The target was a bacterial cell division protein.

Target sequence: MPTIRIETLIKAPIERVFDLSRSIDLHQLSTHQTNEKAIAGRLSGLIELHETVTWRARHFGIYQKLSVAITAFDRPYRFEDKMLKGAFESMEHTHLFEQQAEGTNMIDIFTFKAPLGILGWVAEKLFLTAYMTDFLKKRNETIRSVAESEQWKQFV

Starting minibinder sequence: MTKEEFLERVDELKERFDAIMGGELEGEIEEDMFTNEELLAYALLNGLREAGESYNIEELPEETQELYAEALEVGEEAIEEIKEKRAQ

Predicted structure:
Amino acid sequence: MPTIRIETLIKAPIERVFDLSRSIDLHQLSTHQTNEKAIAGRLSGLIELHETVTWRARHFGIYQKLSVAITAFDRPYRFEDKMLKGAFESMEHTHLFEQQAEGTNMIDIFTFKAPLGILGWVAEKLFLTAYMTDFLKKRNETIRSVAESEQWKQFV
Amino acid sequence: MTKEEFLERVDELKERFDAIMGGELEGEIEEDMFTNEELLAYALLNGLREAGESYNIEELPEETQELYAEALEVGEEAIEEIKEKRAQ
Repeated sequence: MPTIRIETLIKAPIERVFDLSRSIDLHQLSTHQTNEKAIAGRLSGLIELHETVTWRARHFGIYQKLSVAITAFDRPYRFEDKMLKGAFESMEHTHLFEQQAEGTNMIDIFTFKAPLGILGWVAEKLFLTAYMTDFLKKRNETIRSVAESEQWKQFV
Repeated sequence: MTKEEFLERVDELKERFDAIMGGELEGEIEEDMFTNEELLAYALLNGLREAGESYNIEELPEETQELYAEALEVGEEAIEEIKEKRAQ
């Protein structure tokens, strides 16, 4: 099972970074290249413990749905989401936040498994891990940009 | 295998898969339109195409180049299995 770990230093207070990271509205803005939309569950605002959201997005030429639930929540340090239904065989995403002298270190730990045996294993090894890494990095750059500007006031 | 050879092979597999699917892969593809095997094969071939465009495959570590060659074989086997299933 691949695990992606990304650290992003954001020059903003930890509470702001934490709340931006759970904003449904900011997520949709940060992933517009996949045309990602919240279509069920929490459709806007800040997602909370035990809430769900269903995303519809285009990946590899296919519009797909991904339903996740928030399964752990300790503001402003940590929250976790886990796939309820989607194209992965399994998927978990841990969001960690650490106060630093210059701001907040946002840590993303994304663990997933592709379905369908050897075909899925090949996809994981060659391109799916890199694709997901790039996707998460682009999402994180948008969070950083919003957090480090006046735009954060629109979302939190 | 050169970048050009890799891309030609991927494109050949994509053309073959399109023929197997009877042109049904036109337009917007939704996850409920096809079997999981068909969707994963489609995603694999599209992902390989993107990777081949992004990298000069011949410049990657030899182990990685071998993995790309194996992926083409796995992809071909997958689309042929789909062809057999659709012929039933």

All structures and binding outcomes described here were predicted by computer, and none was measured.

## Round 1: binder Glu31

The first variant carried tryptophan in place of Glu31, a binder loop residue that lay against the target's Gln64 and Lys65 and hydrogen-bonded to the backbone of Tyr63 and Lys65. The modelled interface deteriorated, and the starting design remained the running best. The variant could not be positioned reliably on the target, so its contacts were unknown, though the bulky indole may have crowded the paired backbones.

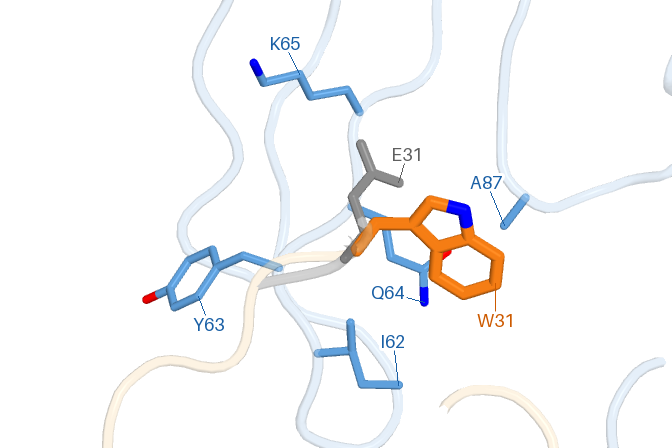
Tryptophan (orange) in place of binder Glu31 (gray), with target residues including Tyr63, Gln64 and Lys65 in blue. Here and below, any dashes link polar atoms that lie close in one sampled model; the text counts only contacts that most of the models share.

## Round 2: binder Glu28

Arginine was tried in place of Glu28, which rested on the target's Tyr63 from the same loop. This replacement was predicted to be damaging and was dropped. No dependable binding geometry emerged, but a positive charge here may have been repelled by the target's nearby Arg56.

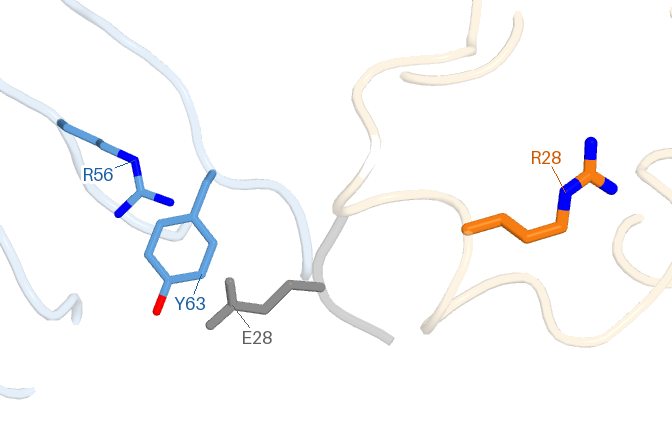
Arginine in place of binder Glu28, laid onto the earlier design's pose beside target Arg56 and Tyr63.

## Round 3: binder Asn46 and Gly47

The binder's second helix received histidine in place of Asn46 and tryptophan in place of Gly47. Asn46 had leaned on the target's Phe60 and hydrogen-bonded to its backbone, while Gly47 only grazed target Phe60 and Phe127. The predicted effect was negative, and neither replacement was kept. The complex was too uncertain to assign contacts. A lost hydrogen bond and crowding were both plausible causes, but could not be told apart.

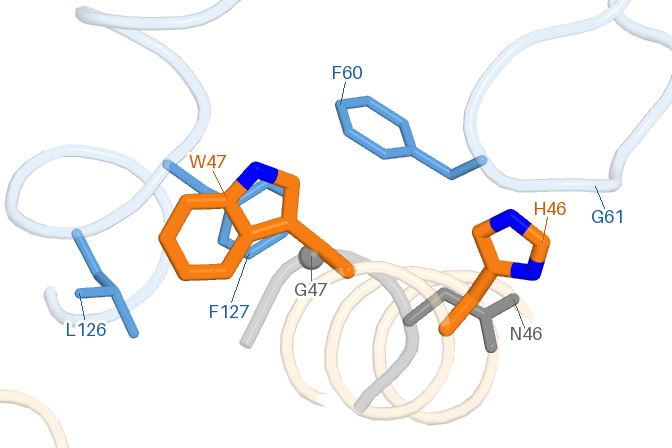
Histidine and tryptophan in place of binder Asn46 and Gly47, near target Phe60 and Phe127.

## Round 4: binder Leu44

Phenylalanine stood in place of Leu44, a second-helix residue in contact with the target's Phe127. The modelled interface improved, and this variant became the running best. The ring still met Phe127 and also reached target Leu119, Val122 and Ala123. Elsewhere, binder Val74 gained contact with target Ile118, and binder Ala43 parted from target Phe60. The larger side chain probably filled this hydrophobic, helical surface more completely than leucine had.

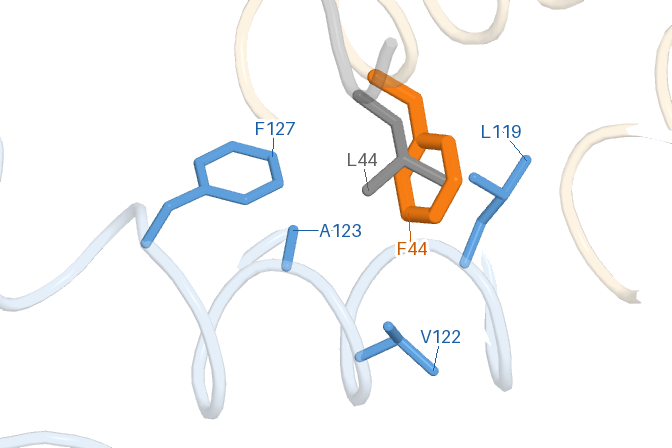
Phenylalanine in place of binder Leu44, with target Leu119, Val122, Ala123 and Phe127.

## Round 5: binder Ala71

In the third helix, leucine was put in place of Ala71, which only brushed the target's Val122 and Leu126. The predicted effect was strongly negative, so alanine stayed. No trustworthy arrangement of the complex was obtained. Alanine's light contact may have reflected a gap with room for little more than a methyl group.

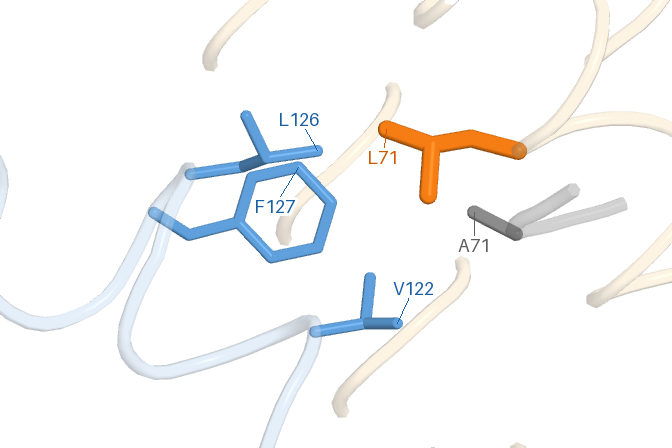
Leucine in place of binder Ala71, near target Val122, Leu126 and Phe127.

## Round 6: binder Val74

This round tested tryptophan in place of Val74, a third-helix residue lying against the target's Ile118 and Leu119. The replacement was predicted to be tolerated, leaving the running best unchanged. Tryptophan retained target Ile118 and exchanged Leu119 for Val122, apparently trading one hydrophobic contact for another of similar worth.

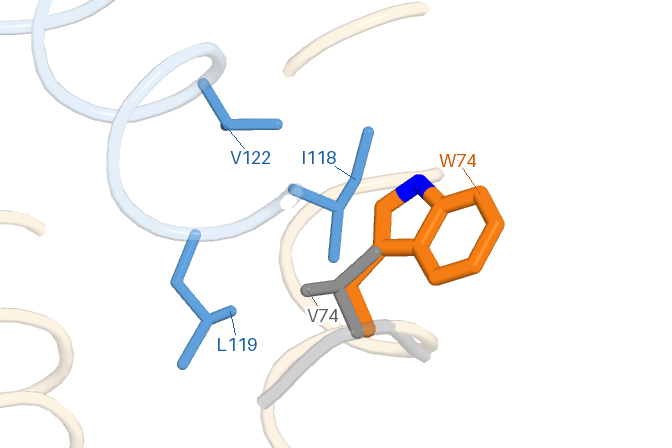
Tryptophan in place of binder Val74, with target Ile118, Leu119 and Val122.

## Round 7: binder Ile29

Methionine was introduced in place of Ile29, a loop residue that nestled against the target's Ile62 and paired its backbone with that of Tyr63. The modelled interface deteriorated sharply, and isoleucine was retained. Methionine preserved the backbone hydrogen bond but lost the contact with target Ile62. A compact, beta-branched side chain probably suited this strand better than a long, flexible one.

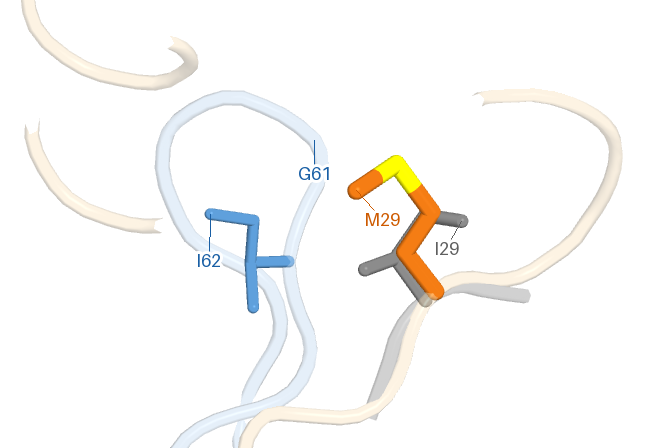
Methionine in place of binder Ile29, beside target Gly61 and Ile62.

## Round 8: binder Gly47

Tyrosine was tried in place of Gly47, which had scant contact with the target's Phe60 and Phe127. It was predicted to be severely damaging and was discarded. The tyrosine lay against target Leu126 and Phe127 and hydrogen-bonded to the Leu126 backbone. Although other contacts also appeared, binder Asn46 no longer rested on target Phe60, nor binder Leu48 on target Phe127. The ring may have won its place by displacing more valuable neighbours.

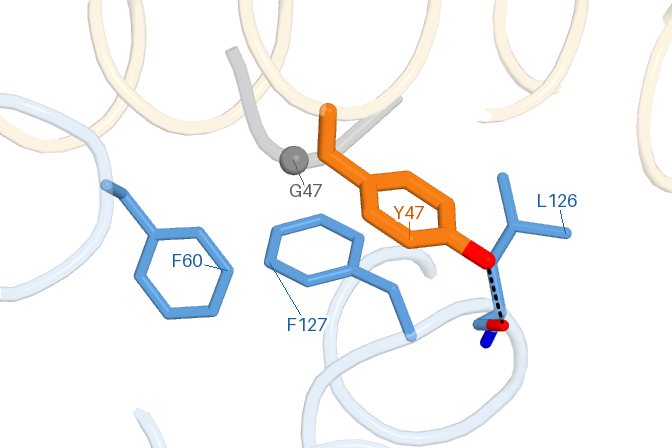
Tyrosine in place of binder Gly47, with target Phe60, Leu126 and Phe127.

## Round 9: binder Ala78

The third helix was given glycine in place of Ala78, which touched the target's Leu119. The predicted effect was neutral, and the running best stood. Glycine made no lasting contact with the target, suggesting that the alanine methyl had contributed little.

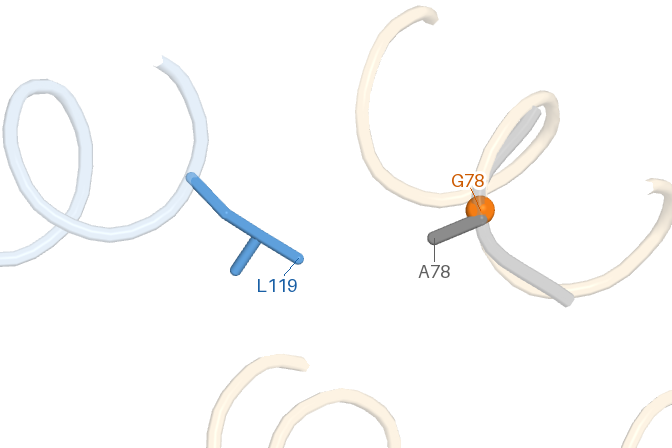
Glycine in place of binder Ala78, near target Leu119.

## Round 10: binder Glu31 and Leu67

Methionine in place of Glu31 was combined with tyrosine in place of Leu67. Glu31 had engaged the target's strand from Tyr63 to Lys65, while Leu67, in the third helix, touched target Trp121, Lys125 and Leu126. The modelled interface held about level, and the pair was not adopted. Met31 kept the backbone bond to target Tyr63 and lay along Ile62 and Gln64, whereas the new tyrosine touched only target Leu126. Methionine's packing may have offset the lost contacts, though neither replacement was tested alone.

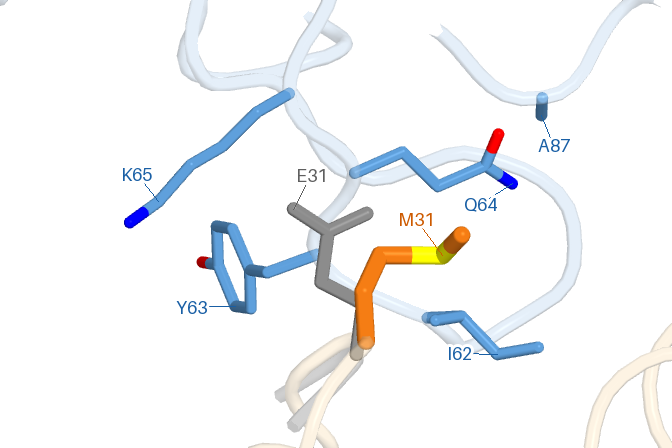
Methionine in place of binder Glu31, with target Ile62, Tyr63, Gln64 and Lys65.

## Round 11: binder Glu30 and Glu31

The loop received alanine in place of Glu30, which formed a salt bridge with the target's Arg56, and serine in place of Glu31, the partner of target Tyr63, Gln64 and Lys65. Together they were predicted to be damaging, so both glutamates stayed. Ala30 merely skimmed target Tyr63, and Ser31 kept only its backbone bond to that residue. The short side chains probably gave up too much, although the cost could not be divided between them.

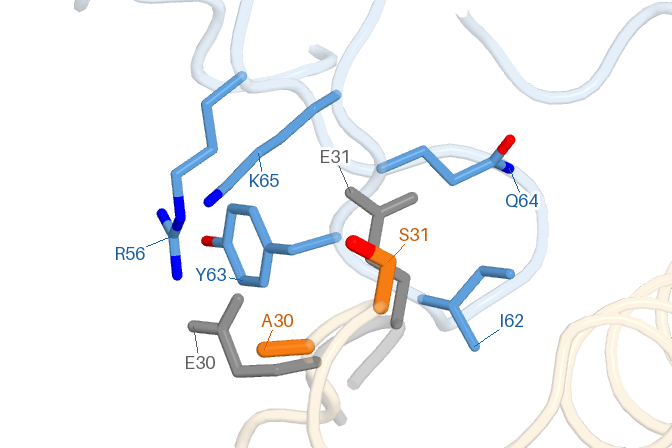
Alanine and serine in place of binder Glu30 and Glu31, with target Arg56 and Ile62 through Lys65.

## Round 12: binder Glu31

Lysine was put in place of Glu31, which ran alongside the target's Tyr63, Gln64 and Lys65. The predicted effect was negative, and the running best was unchanged. At this position only the backbone bond to target Tyr63 survived. Since uncharged methionine had been tolerated in a paired replacement, a negative charge seemed dispensable. Lysine more likely suffered from lost packing, perhaps through repulsion by target Lys65.

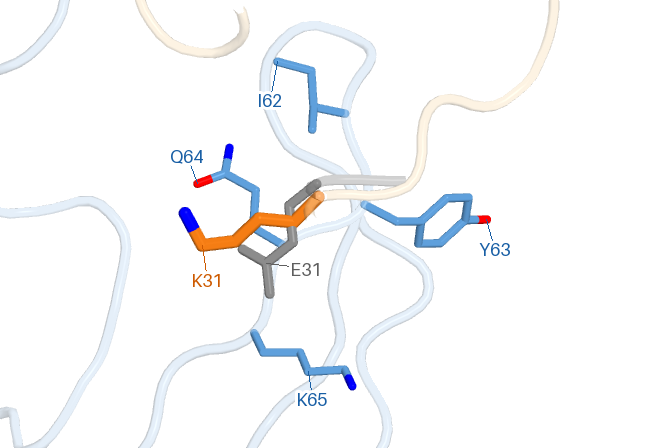
Lysine in place of binder Glu31, beside target Ile62 through Lys65.

## Round 13: binder Glu50

The second helix carried tyrosine in place of Glu50, which scarcely reached the target's Phe60 and Tyr131. The modelled interface improved greatly, and Tyr50 joined Phe44 in the running best. The ring settled against target Phe127, Ala130 and Tyr131, with hydrogen bonds to the backbone of Ala130 and Tyr131. Tyrosine probably suited this site because its ring could cover nonpolar surface while its hydroxyl satisfied exposed backbone groups.

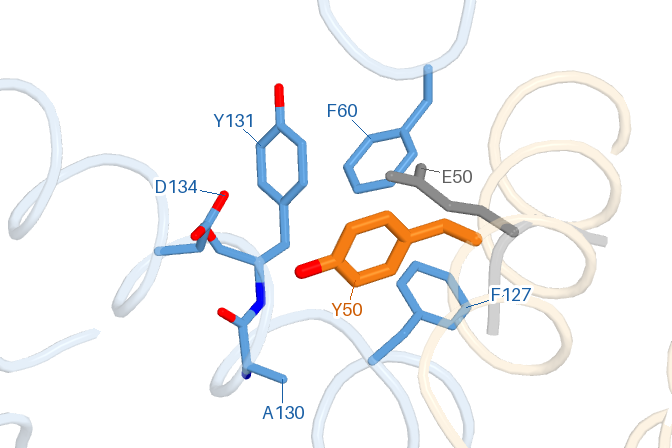
Tyrosine in place of binder Glu50, with target Phe60, Phe127, Ala130 and Tyr131.

## Round 14: binder Asn46 and Tyr50

Alanine in place of Asn46 was paired with leucine in place of Tyr50. Both old residues had combined packing with hydrogen bonding, Asn46 at the target's Phe60 and Tyr50 around target Phe127, Ala130 and Tyr131. The pair was predicted to be damaging and was set aside. Ala46 still touched target Phe60 but lacked the hydrogen bond, and Leu50 hardly met the target. Binder Leu40 and Ala78 also drew away from target Leu119. Either replacement, or both, could have accounted for the decline.

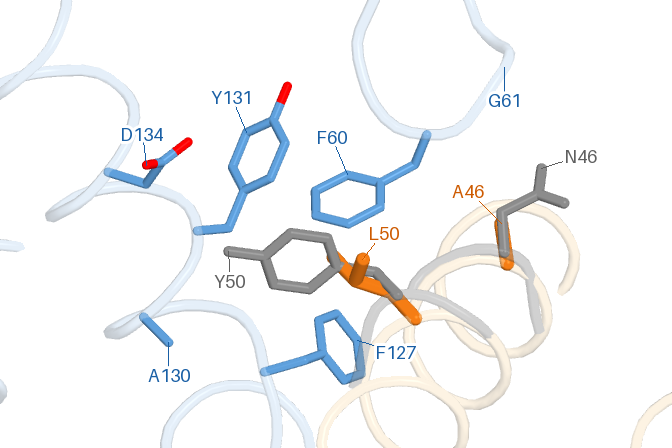
Alanine and leucine in place of binder Asn46 and Tyr50, near target Phe60, Phe127, Ala130 and Tyr131.

## Round 15: binder Leu40

Valine was tested in place of Leu40, a second-helix residue resting on the target's Leu119. The modelled interface deteriorated, so leucine was kept. Valine touched target Leu116 instead, and binder Phe44, Val74 and Ala78 lost their respective contacts with target Ala123, Ile118 and Leu119. The shorter side chain, also less favourable in a helix, may have unsettled the surrounding hydrophobic cluster.

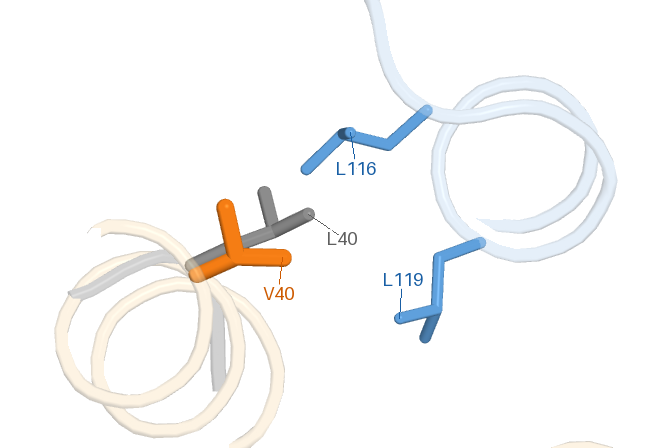
Valine in place of binder Leu40, with target Leu116 and Leu119.

## Round 16: binder Ile29 and Ala78

This variant had valine in place of Ile29, which engaged the target's Ile62 and Tyr63, and isoleucine in place of Ala78, which touched target Leu119. The combination was predicted to be tolerated but was not carried forward. Both new residues kept their predecessors' contacts, amid some gains and losses elsewhere. Unlike methionine, valine stayed against target Ile62, consistent with a preference for beta branching at binder position 29.

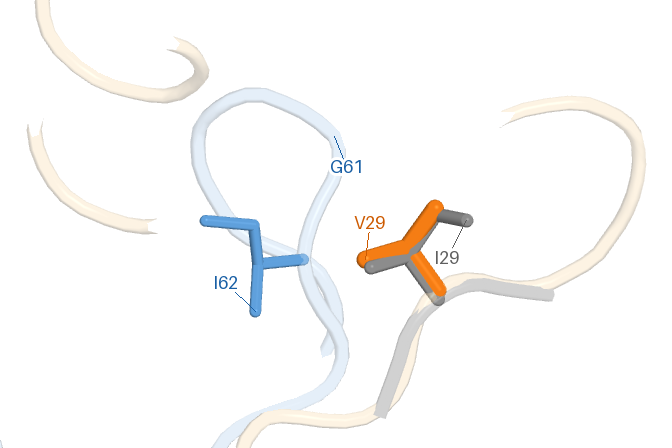
Valine in place of binder Ile29, beside target Gly61 and Ile62.

## Round 17: binder Glu30 and Ser54

Aspartate in place of Glu30 came with arginine in place of Ser54. Glu30 had formed a salt bridge with the target's Arg56, while Ser54, in the second helix, had no consistent partner on the target. The pair was predicted to be advantageous and entered the running best. Asp30 preserved the salt bridge, and Arg54 lay against target Ala130 and formed another with Asp134. Binder Tyr50 gained a hydrogen bond to target Asp134, as did binder Tyr68 to the backbone of target Leu126, while binder Leu67 left target Lys125. The added charge pair was a plausible contributor, but neither replacement could be credited alone.

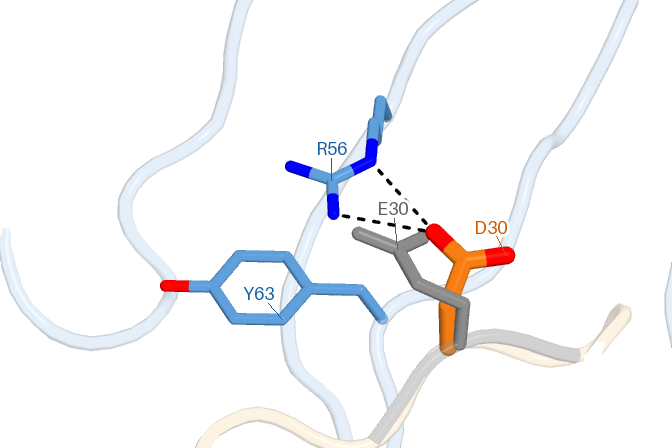
Aspartate in place of binder Glu30, with target Arg56 and Tyr63.

## What the predictions favoured

The best design overall combined Asp30, Phe44, Tyr50 and Arg54. Its interface was modelled with confidence and predicted to be far better than that of the starting design.

Final sequence: MTKEEFLERVDELKERFDAIMGGELEGEIDEDMFTNEELLAYAFLNGLRYAGERYNIEELPEETQELYAEALEVGEEAIEEIKEKRAQ

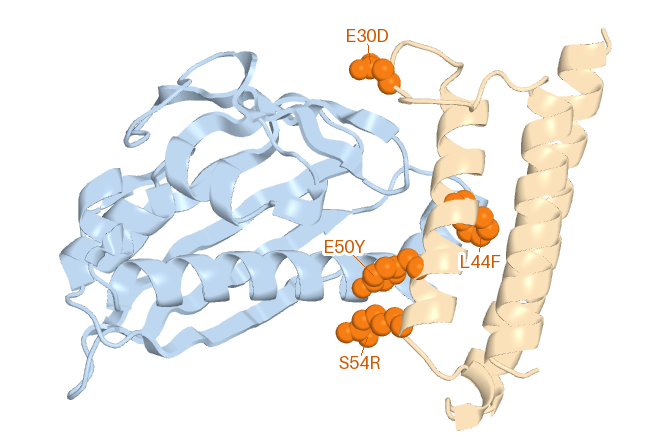
The whole final complex, with the target in pale blue, the binder in pale orange and side chains that differ from the start as orange spheres.

Along the target's strand from Ile62 to Lys65, the predictions favoured a binder loop that paired its backbone with target Tyr63 and offered a beta-branched side chain at position 29. Acidic residues at binder positions 28 and 30 complemented target Arg56, and position 31 fared best with a side chain able to lie along target Gln64, such as glutamate or possibly methionine.

Against the target's helical surface, they favoured leucine at binder position 40, phenylalanine at 44 and, above all, tyrosine at 50, which gave the largest predicted gain. The best design also kept binder Asn46 against target Phe60 and set binder Arg54 opposite target Asp134, though these positions were changed only alongside others. Binder positions 74 and 78 accepted different sizes with little predicted effect.

The predictions argued against positive charge at binder positions 28 and 31, tryptophan at 31, methionine at 29, valine at 40 and bulky side chains at 47 or 71. Added bulk appeared to help only where the target had room for it.